Client: The target is a PEGA domain-containing protein from Pseudomonadota, possibly just one domain of it: MEFVIVSYPARRPVYVDGDLCGYTNEVLQMDAGTHKFTLAPPEDCDPICCEVMVKGTTVLLPMKVAFIKKW

The starting design is an 83-residue minibinder: GSKKIELEIWVLPIPFKSNGKERTKGFPFLGPAGLSDEELAEIRKEFRSLIDDVSDEEMDKRAEKFFDRFQKKAEEALKKANQ

In silico complex, binder last:
Amino acid sequence: MEFVIVSYPARRPVYVDGDLCGYTNEVLQMDAGTHKFTLAPPEDCDPICCEVMVKGTTVLLPMKVAFIKKW
Amino acid sequence: GSKKIELEIWVLPIPFKSNGKERTKGFPFLGPAGLSDEELAEIRKEFRSLIDDVSDEEMDKRAEKFFDRFQKKAEEALKKANQ
């Protein structure tokens, strides 16, 4: 059980491996392993998607994946 | 409240090539909490310059070495703040 926060300046649905997992700036839970992160449209972010090997997290030390708003 | 000089696992998204396809791979590193967007962008830019025109295997080796130094700097700063 791993813990990830996807950082973005707006509340946006977060998809992990194509499945809705939660929202930006919230703690998301997922299994350990390589996951592909995307945000729901519009595609106003950088990157559009990001592959991350998720491991070694705890509820107190989540992995922070940052998406930057382009416009 | 407790004093906070905490670590975070930061993930930097880096484009790379795999068999002619461009992908974005997130590179995690352990650093201090509260890094600014500008600080993260500088770290990303510096790392990108080190992996230009390198193989996937060399990229992983350089990533390990590069980010280990950031992790050591973050741990050192935490020790000083806790004194």

What does the site look like?

Consultant: The binder's first strand pairs with the target's backbone at Lys64 and lies against target Val52, Leu61, Met63 and Val65. Its second strand pairs with target Glu51 and touches target Pro47 and Cys50. Salt bridges reach target Asp46, Glu51 and Lys64. All structures and binding effects here come from computation, not measurement. Each variant is compared with the parent sequence, the best design so far, and replaces it only by improving on it.

Client: Were the binder to carry D37Q, E42K and A63G, how would it fare against the parent sequence?

Consultant: These binder helix positions begin with no steady target contact. The variant is predicted to bind better, and becomes the parent sequence. Binder Gln37 rests on target Pro9 and hydrogen-bonds to the backbone of target Phe67 and Lys69, while the other two still make no lasting contact. Glutamine's longer reach and donor amide are a plausible cause, though the edits arrive together.

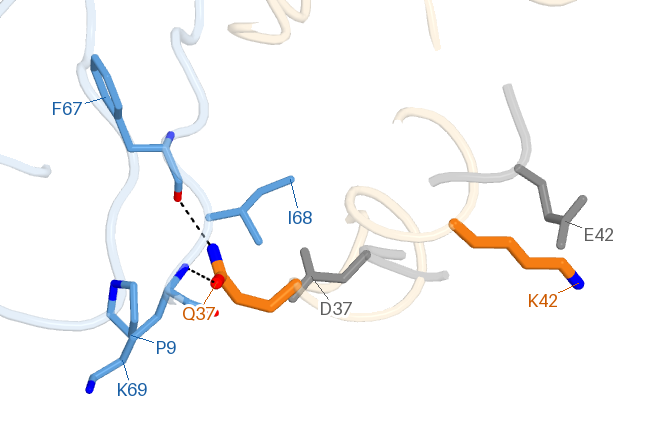
D37Q and E42K with target Pro9, Phe67, Ile68 and Lys69, showing old side chains in gray, new ones in orange and target residues in blue. Throughout, dashed lines are the polar contacts of just the one model drawn; some don't hold up in repeat predictions, and the text doesn't count them.

Client: Tell me plainly whether I9K helps or harms.

Consultant: Binder Ile9 lies against target Leu61 and Met63, its backbone bonded to target Lys64. The prediction is neither, really. Lysine keeps the backbone bond and Leu61, and trades Met63 for a hydrogen bond to the backbone of target Gly56, perhaps an even exchange.

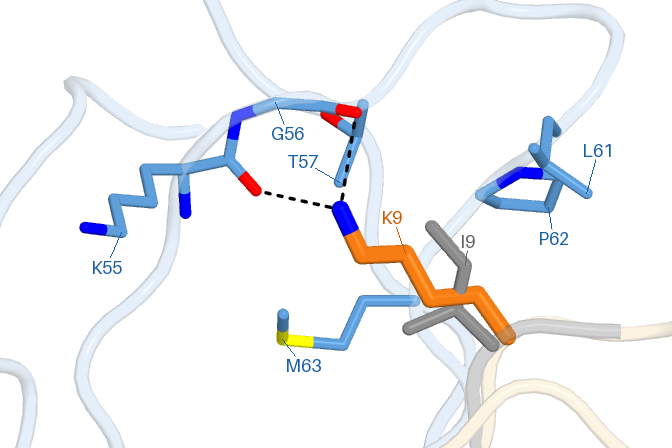
I9K with target Gly56, Leu61 and Met63.

Client: How does E8R with P15M stack up?

Consultant: Binder Glu8 leans on target Lys64 and forms a salt bridge with it; binder Pro15 touches target Pro47. Predicted binding is roughly level. Arginine loses the bridge but lies along target Leu61 and Lys64, and methionine keeps Pro47. The bridge seems dispensable, at least in this pairing.

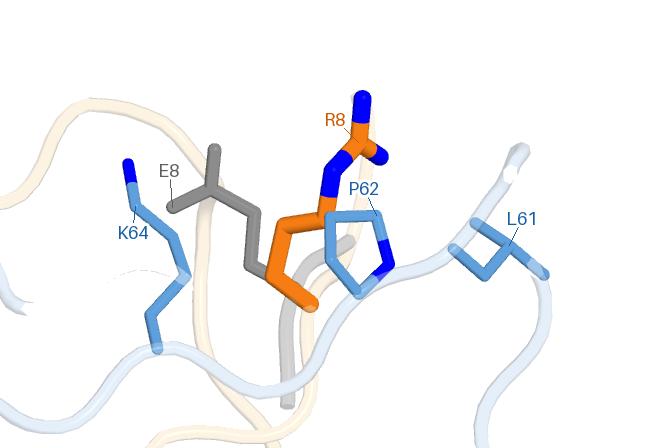
E8R with target Leu61, Pro62 and Lys64.

Client: Should I prioritize G1M, I9P and Q37D together?

Consultant: Binder Gly1 has no steady contact, Ile9 pairs with the target strand, and Gln37 grips the backbone of target Phe67 and Lys69. No, predicted binding falls sharply, and no reliable pose emerges. Proline probably disrupts the strand, and aspartate cannot donate glutamine's hydrogen bonds, but their effects can't be separated.

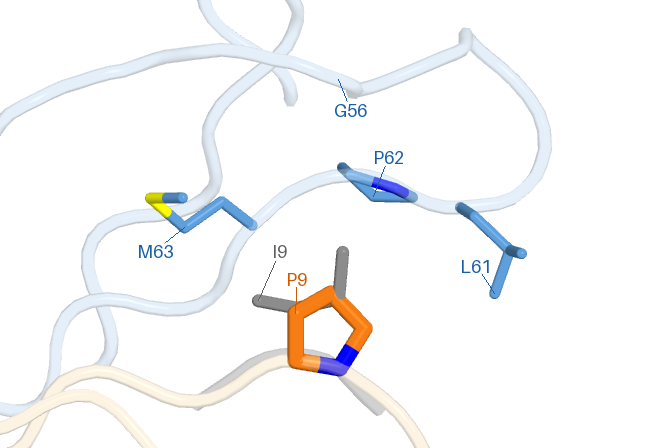
I9P with target Leu61, Pro62 and Met63.

Client: How would a binder with E8D and A41I fare?

Consultant: Binder Glu8 bridges to target Lys64, and binder Ala41 touches target Ile68. The variant is expected to do worse than the parent sequence. Both new residues keep those contacts, so the cause is unclear, although binder Pro13 and Pro15 lose target Phe67 and Pro47, respectively.

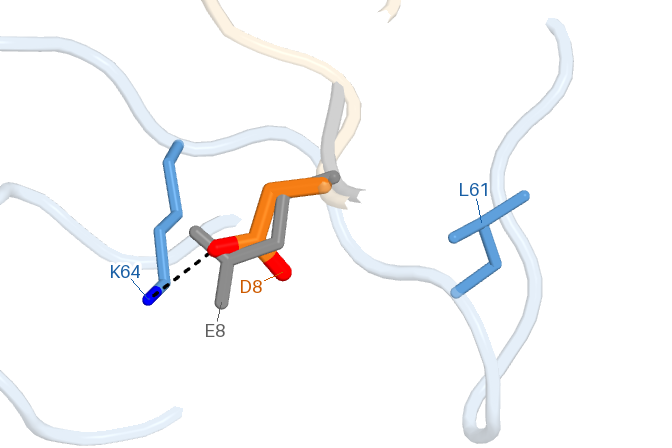
E8D with target Leu61 and Lys64.

Client: Does E8L with I9F help or harm?

Consultant: These replace the binder's partners for target Lys64, Leu61 and Met63. The pair is predicted to harm binding. Leucine touches Lys64 without a salt bridge, and phenylalanine keeps Met63 but loses Leu61. More hydrophobic bulk apparently doesn't ensure a better fit.

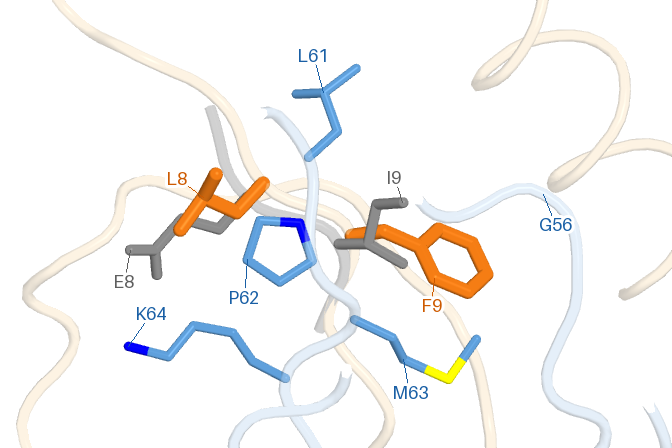
E8L and I9F with target Leu61, Met63 and Lys64.

Client: Where does E8P stand against the parent sequence?

Consultant: Binder Glu8, the partner of target Lys64, sits in the first strand. The variant is far behind in predicted binding. Proline still touches Lys64, but binder Val11 loses its backbone bond to target Ala66. Since the arginine variant manages without the salt bridge, strand distortion is the likelier explanation.

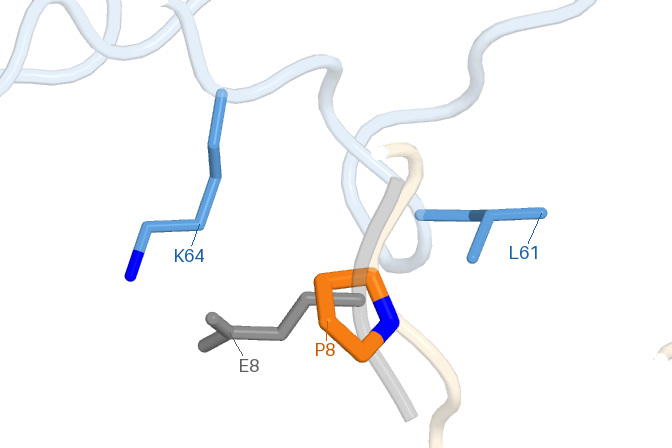
E8P with target Leu61 and Lys64.

Client: Is E8H with R23I worth prioritizing?

Consultant: Binder Glu8 has its bridge to target Lys64, while binder Arg23 has no steady contact in the parent sequence. No, expected binding drops steeply. Histidine touches Lys64 without bridging, isoleucine makes no lasting contact, and binder Pro13 loses target Ala66 and Phe67. These changes hardly explain so large a fall.

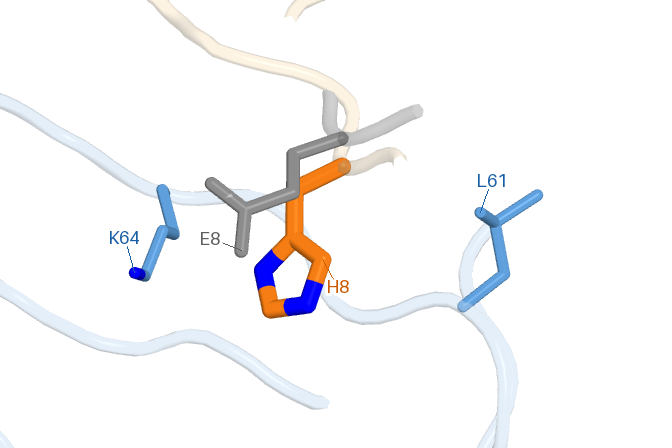
E8H with target Leu61 and Lys64.

Client: Were the binder to carry W10E, V11D and P13L, what then?

Consultant: Binder Trp10 covers target Lys64 and Ala66. Binder Val11 bonds to their backbone and nestles against target Val52, Met63 and Val65, while binder Pro13 meets target Pro47, Cys50, Ala66 and Phe67. Computed binding is far worse, with no dependable pose. Putting acids on this largely nonpolar surface is probably costly, though no single edit can be blamed.

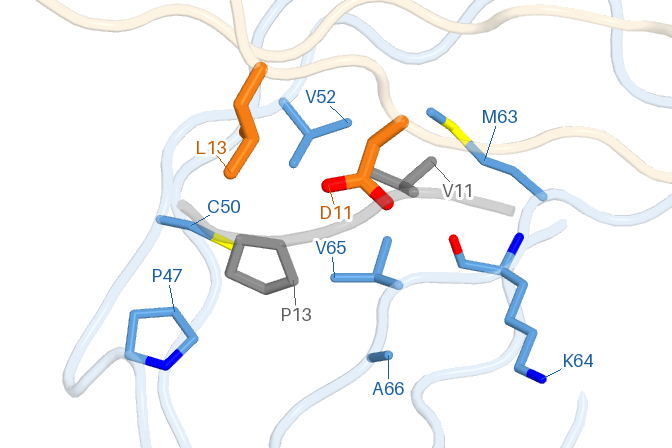
V11D and P13L with target Pro47, Cys50, Val52, Met63 and Val65.

Client: Plainly, does I9A help or harm?

Consultant: Binder Ile9 has side-chain contacts with target Leu61 and Met63. Neither, according to the prediction. Alanine keeps Leu61 and the backbone bond to target Lys64. Along with I9K, this suggests that strand pairing matters more here than the side chain.

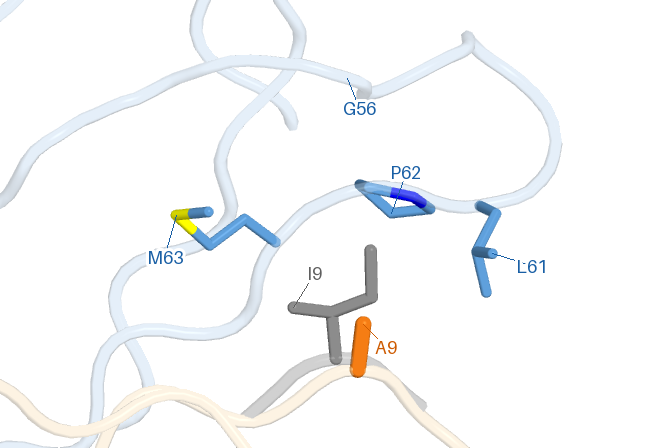
I9A with target Leu61, Pro62 and Met63.

Client: How do L12V, T24Y and G26N stack up together?

Consultant: Binder Leu12 grazes target Ala66 and Ile68. Binder Thr24 sits against target Pro47, Cys49 and Cys50, and both it and binder Gly26 pair with the backbone of target Glu51. The variant is predicted to fall behind. Valine only brushes Ala66, and asparagine bonds to Glu51's backbone. Tyrosine hydrogen-bonds to target Asp46 but leaves both cysteines, so its ring may be too large for that spot.

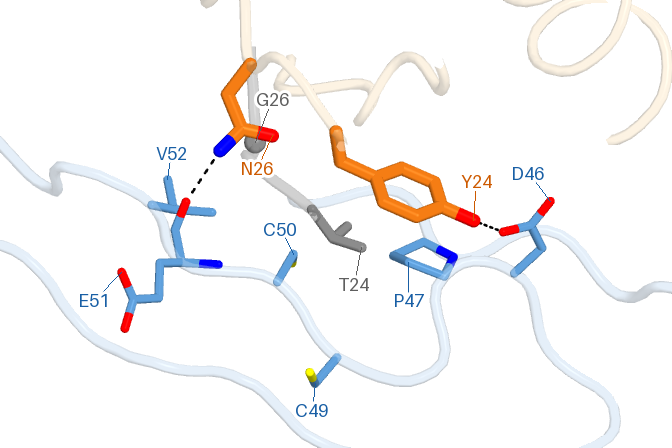
T24Y and G26N with target Asp46, Pro47, Cys50 and Glu51.

Client: Should I prioritize T24V?

Consultant: Binder Thr24 holds a hydroxyl-bearing side chain against target Pro47, Cys49 and Cys50. Yes, predicted binding rises, and this becomes the parent sequence. Valine keeps Pro47 and Cys50, and binder Leu12 settles onto target Ile68, although the backbone bonds to target Glu51 disappear. A methyl in place of the hydroxyl preserves the shape and probably suits this nonpolar patch.

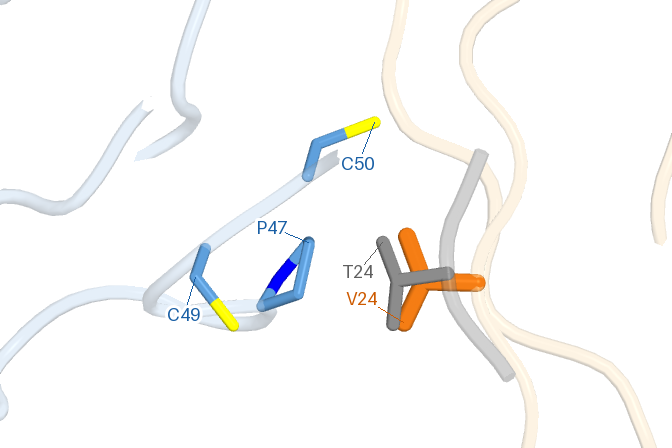
T24V with target Pro47, Cys49 and Cys50.

Client: How would the binder fare with E8K, I9F and A41L?

Consultant: Binder Glu8 engages target Lys64, Ile9 meets target Leu61 and Met63, and Ala41 meets target Ile68. The variant is predicted to fare far worse. The replacements keep those neighbors, and phenylalanine adds target Thr57, but the salt bridge goes, as does binder Leu12's contact with Ile68. Charge repulsion alone is unconvincing given the arginine variant; crowding may contribute.

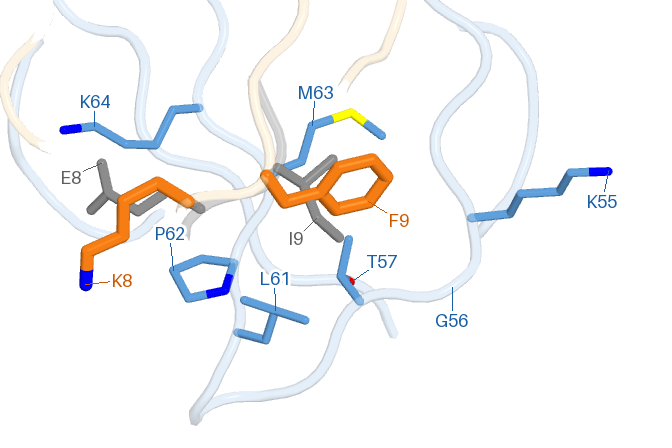
E8K and I9F with target Thr57, Leu61, Met63 and Lys64.

Client: Does R44L help or harm?

Consultant: Binder Arg44, in the first helix, hydrogen-bonds to the backbone of target Asp46 and lies against target Ile68. The edit harms predicted binding. Leucine merely brushes Ile68, which also loses binder Leu12 and Ala41. The position seems to need arginine's reach and polar tip.

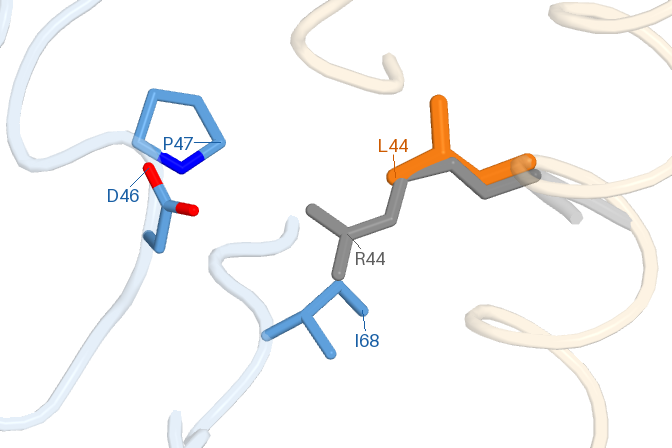
R44L with target Asp46, Pro47 and Ile68.

Client: How does I9S with V24F compare with the parent sequence?

Consultant: Binder Ile9 touches target Leu61 and Met63; binder Val24 touches target Pro47 and Cys50. The modelled binding comes in behind. Serine keeps only its backbone bond, while phenylalanine adds target Cys49 and restores pairing with target Glu51. Losing Leu61, which I9K and I9A retain, might matter, but so might the ring's bulk.

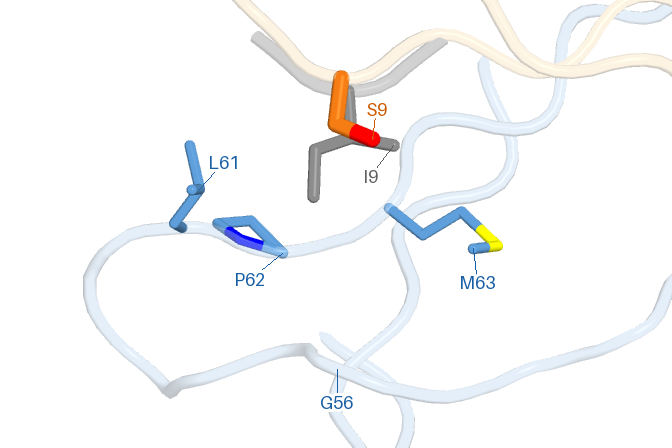
I9S with target Leu61, Pro62 and Met63.

Client: Should K25Y be a priority?

Consultant: Binder Lys25, in the second strand, only skims target Cys50. No, predicted binding falls. Tyrosine lies against target Glu51, and binder Leu12 loses target Ile68. Removing a positive charge near that glutamate may cost something, though no salt bridge is evident.

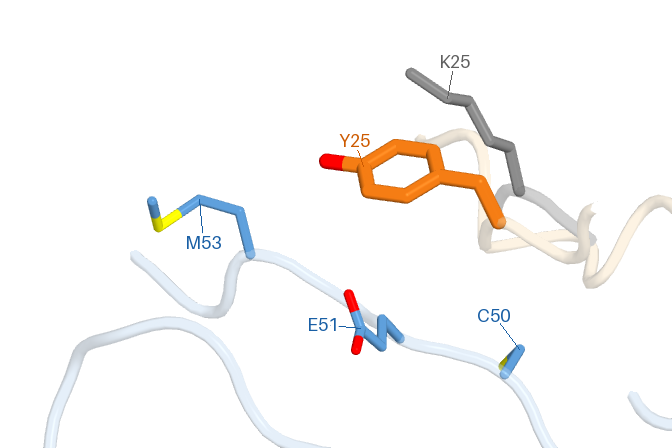
K25Y with target Cys50, Glu51 and Met53.

Client: What if the binder carries P15H, Q37K and R44N?

Consultant: Binder Pro15 touches target Pro47. Binder Gln37 and Arg44 both rest on target Ile68 and bond to the target's backbone. Binding is expected to be worse, and the pose shifts. Histidine just grazes target Asp46, and neither lysine nor asparagine holds a steady contact. Losing both helix anchors plausibly lets the binder slide.

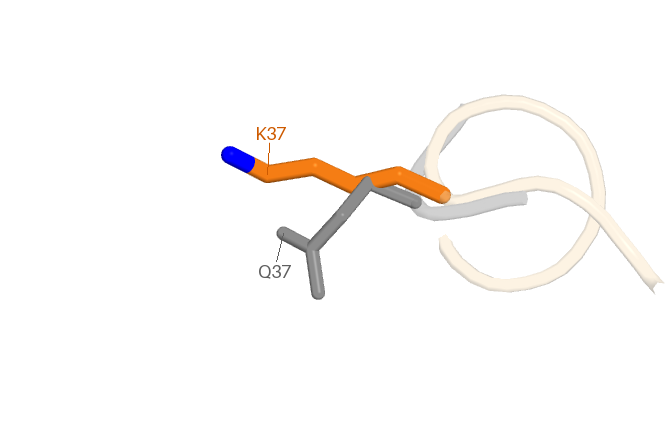
Q37K, with the old binder laid onto the new pose and no target residue near enough to draw.

Client: Tell me plainly about P13G with V24L.

Consultant: Binder Pro13 and Val24 share target Pro47 and Cys50, and Pro13 also reaches target Phe67. The pair is predicted to harm binding greatly. Glycine makes only glancing contact, and leucine trades Cys50 for target Cys49. Removing proline's ring probably sacrifices packing and rigidity, though leucine may share the blame.

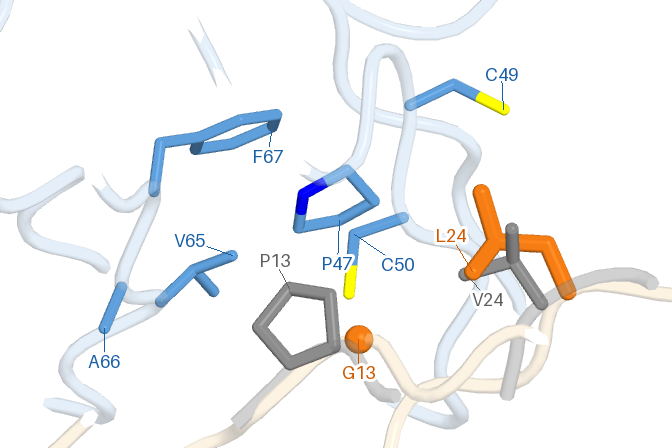
P13G and V24L with target Pro47, Cys49, Cys50 and Phe67.

Client: How does G26P with F70V stack up?

Consultant: Binder Gly26 lightly touches target Cys50 and Glu51, and binder Phe70, in the second helix, has no steady target contact. The variant comes out ahead in predicted binding and is kept. Proline rests on target Val52 and binder Arg44 gains a salt bridge to target Asp46, though some contacts around target Pro47, Cys50 and Phe67 lapse. With Gly26's backbone pairing already gone, a nonpolar ring may come cheaply. Valine makes no lasting target contact but could act through the fold.

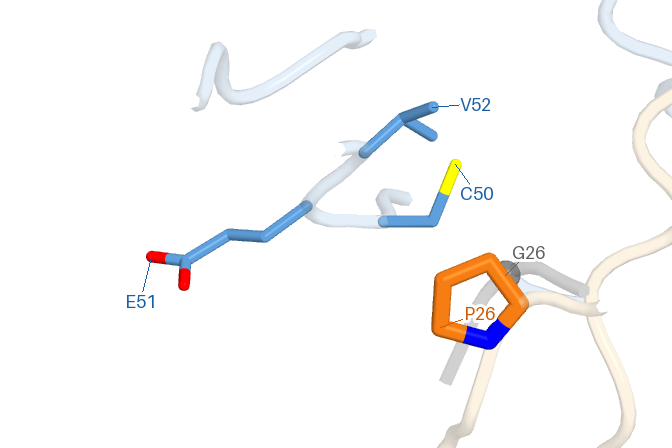
G26P with target Cys50, Glu51 and Val52.

Client: Which design is best overall?

Consultant: That one, which carries T24V, G26P, D37Q, E42K, A63G and F70V. Its interface is confidently modelled, and its predicted binding is far better than the starting design's.

Its sequence is: GSKKIELEIWVLPIPFKSNGKERVKPFPFLGPAGLSQEELAKIRKEFRSLIDDVSDEEMDKRGEKFFDRVQKKAEEALKKANQ

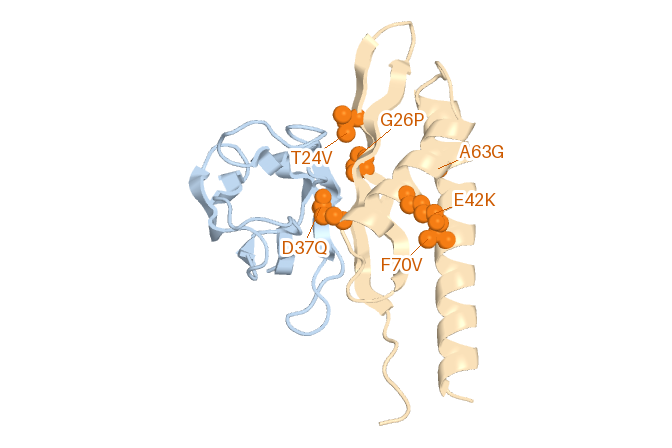
The whole final complex, with the target pale blue, the binder pale orange and side chains that differ from the start as orange spheres.

Client: What does this target want from a binder?

Consultant: The predictions favor an intact binder strand paired with target Lys64 and Ala66, with Trp10, Val11 and Pro13 supplying nonpolar contacts. Binder position 9 accepts isoleucine, alanine or lysine. Glutamate suits position 8, though its salt bridge appears optional. The second strand does best with compact nonpolar residues, binder Val24 against target Pro47 and Pro26 against target Val52, and with Lys25 retained. In the helix, binder Leu40 and Ala41 cover target Ile68, while the long polar Gln37 and Arg44 bond to the target's backbone.

The predictions argue against proline at binder position 8 and against leucine in place of Arg44. On evidence from combined edits only, they also discourage proline or phenylalanine at 9, acids at 10 and 11, glycine at 13, and larger side chains at 24 or 41.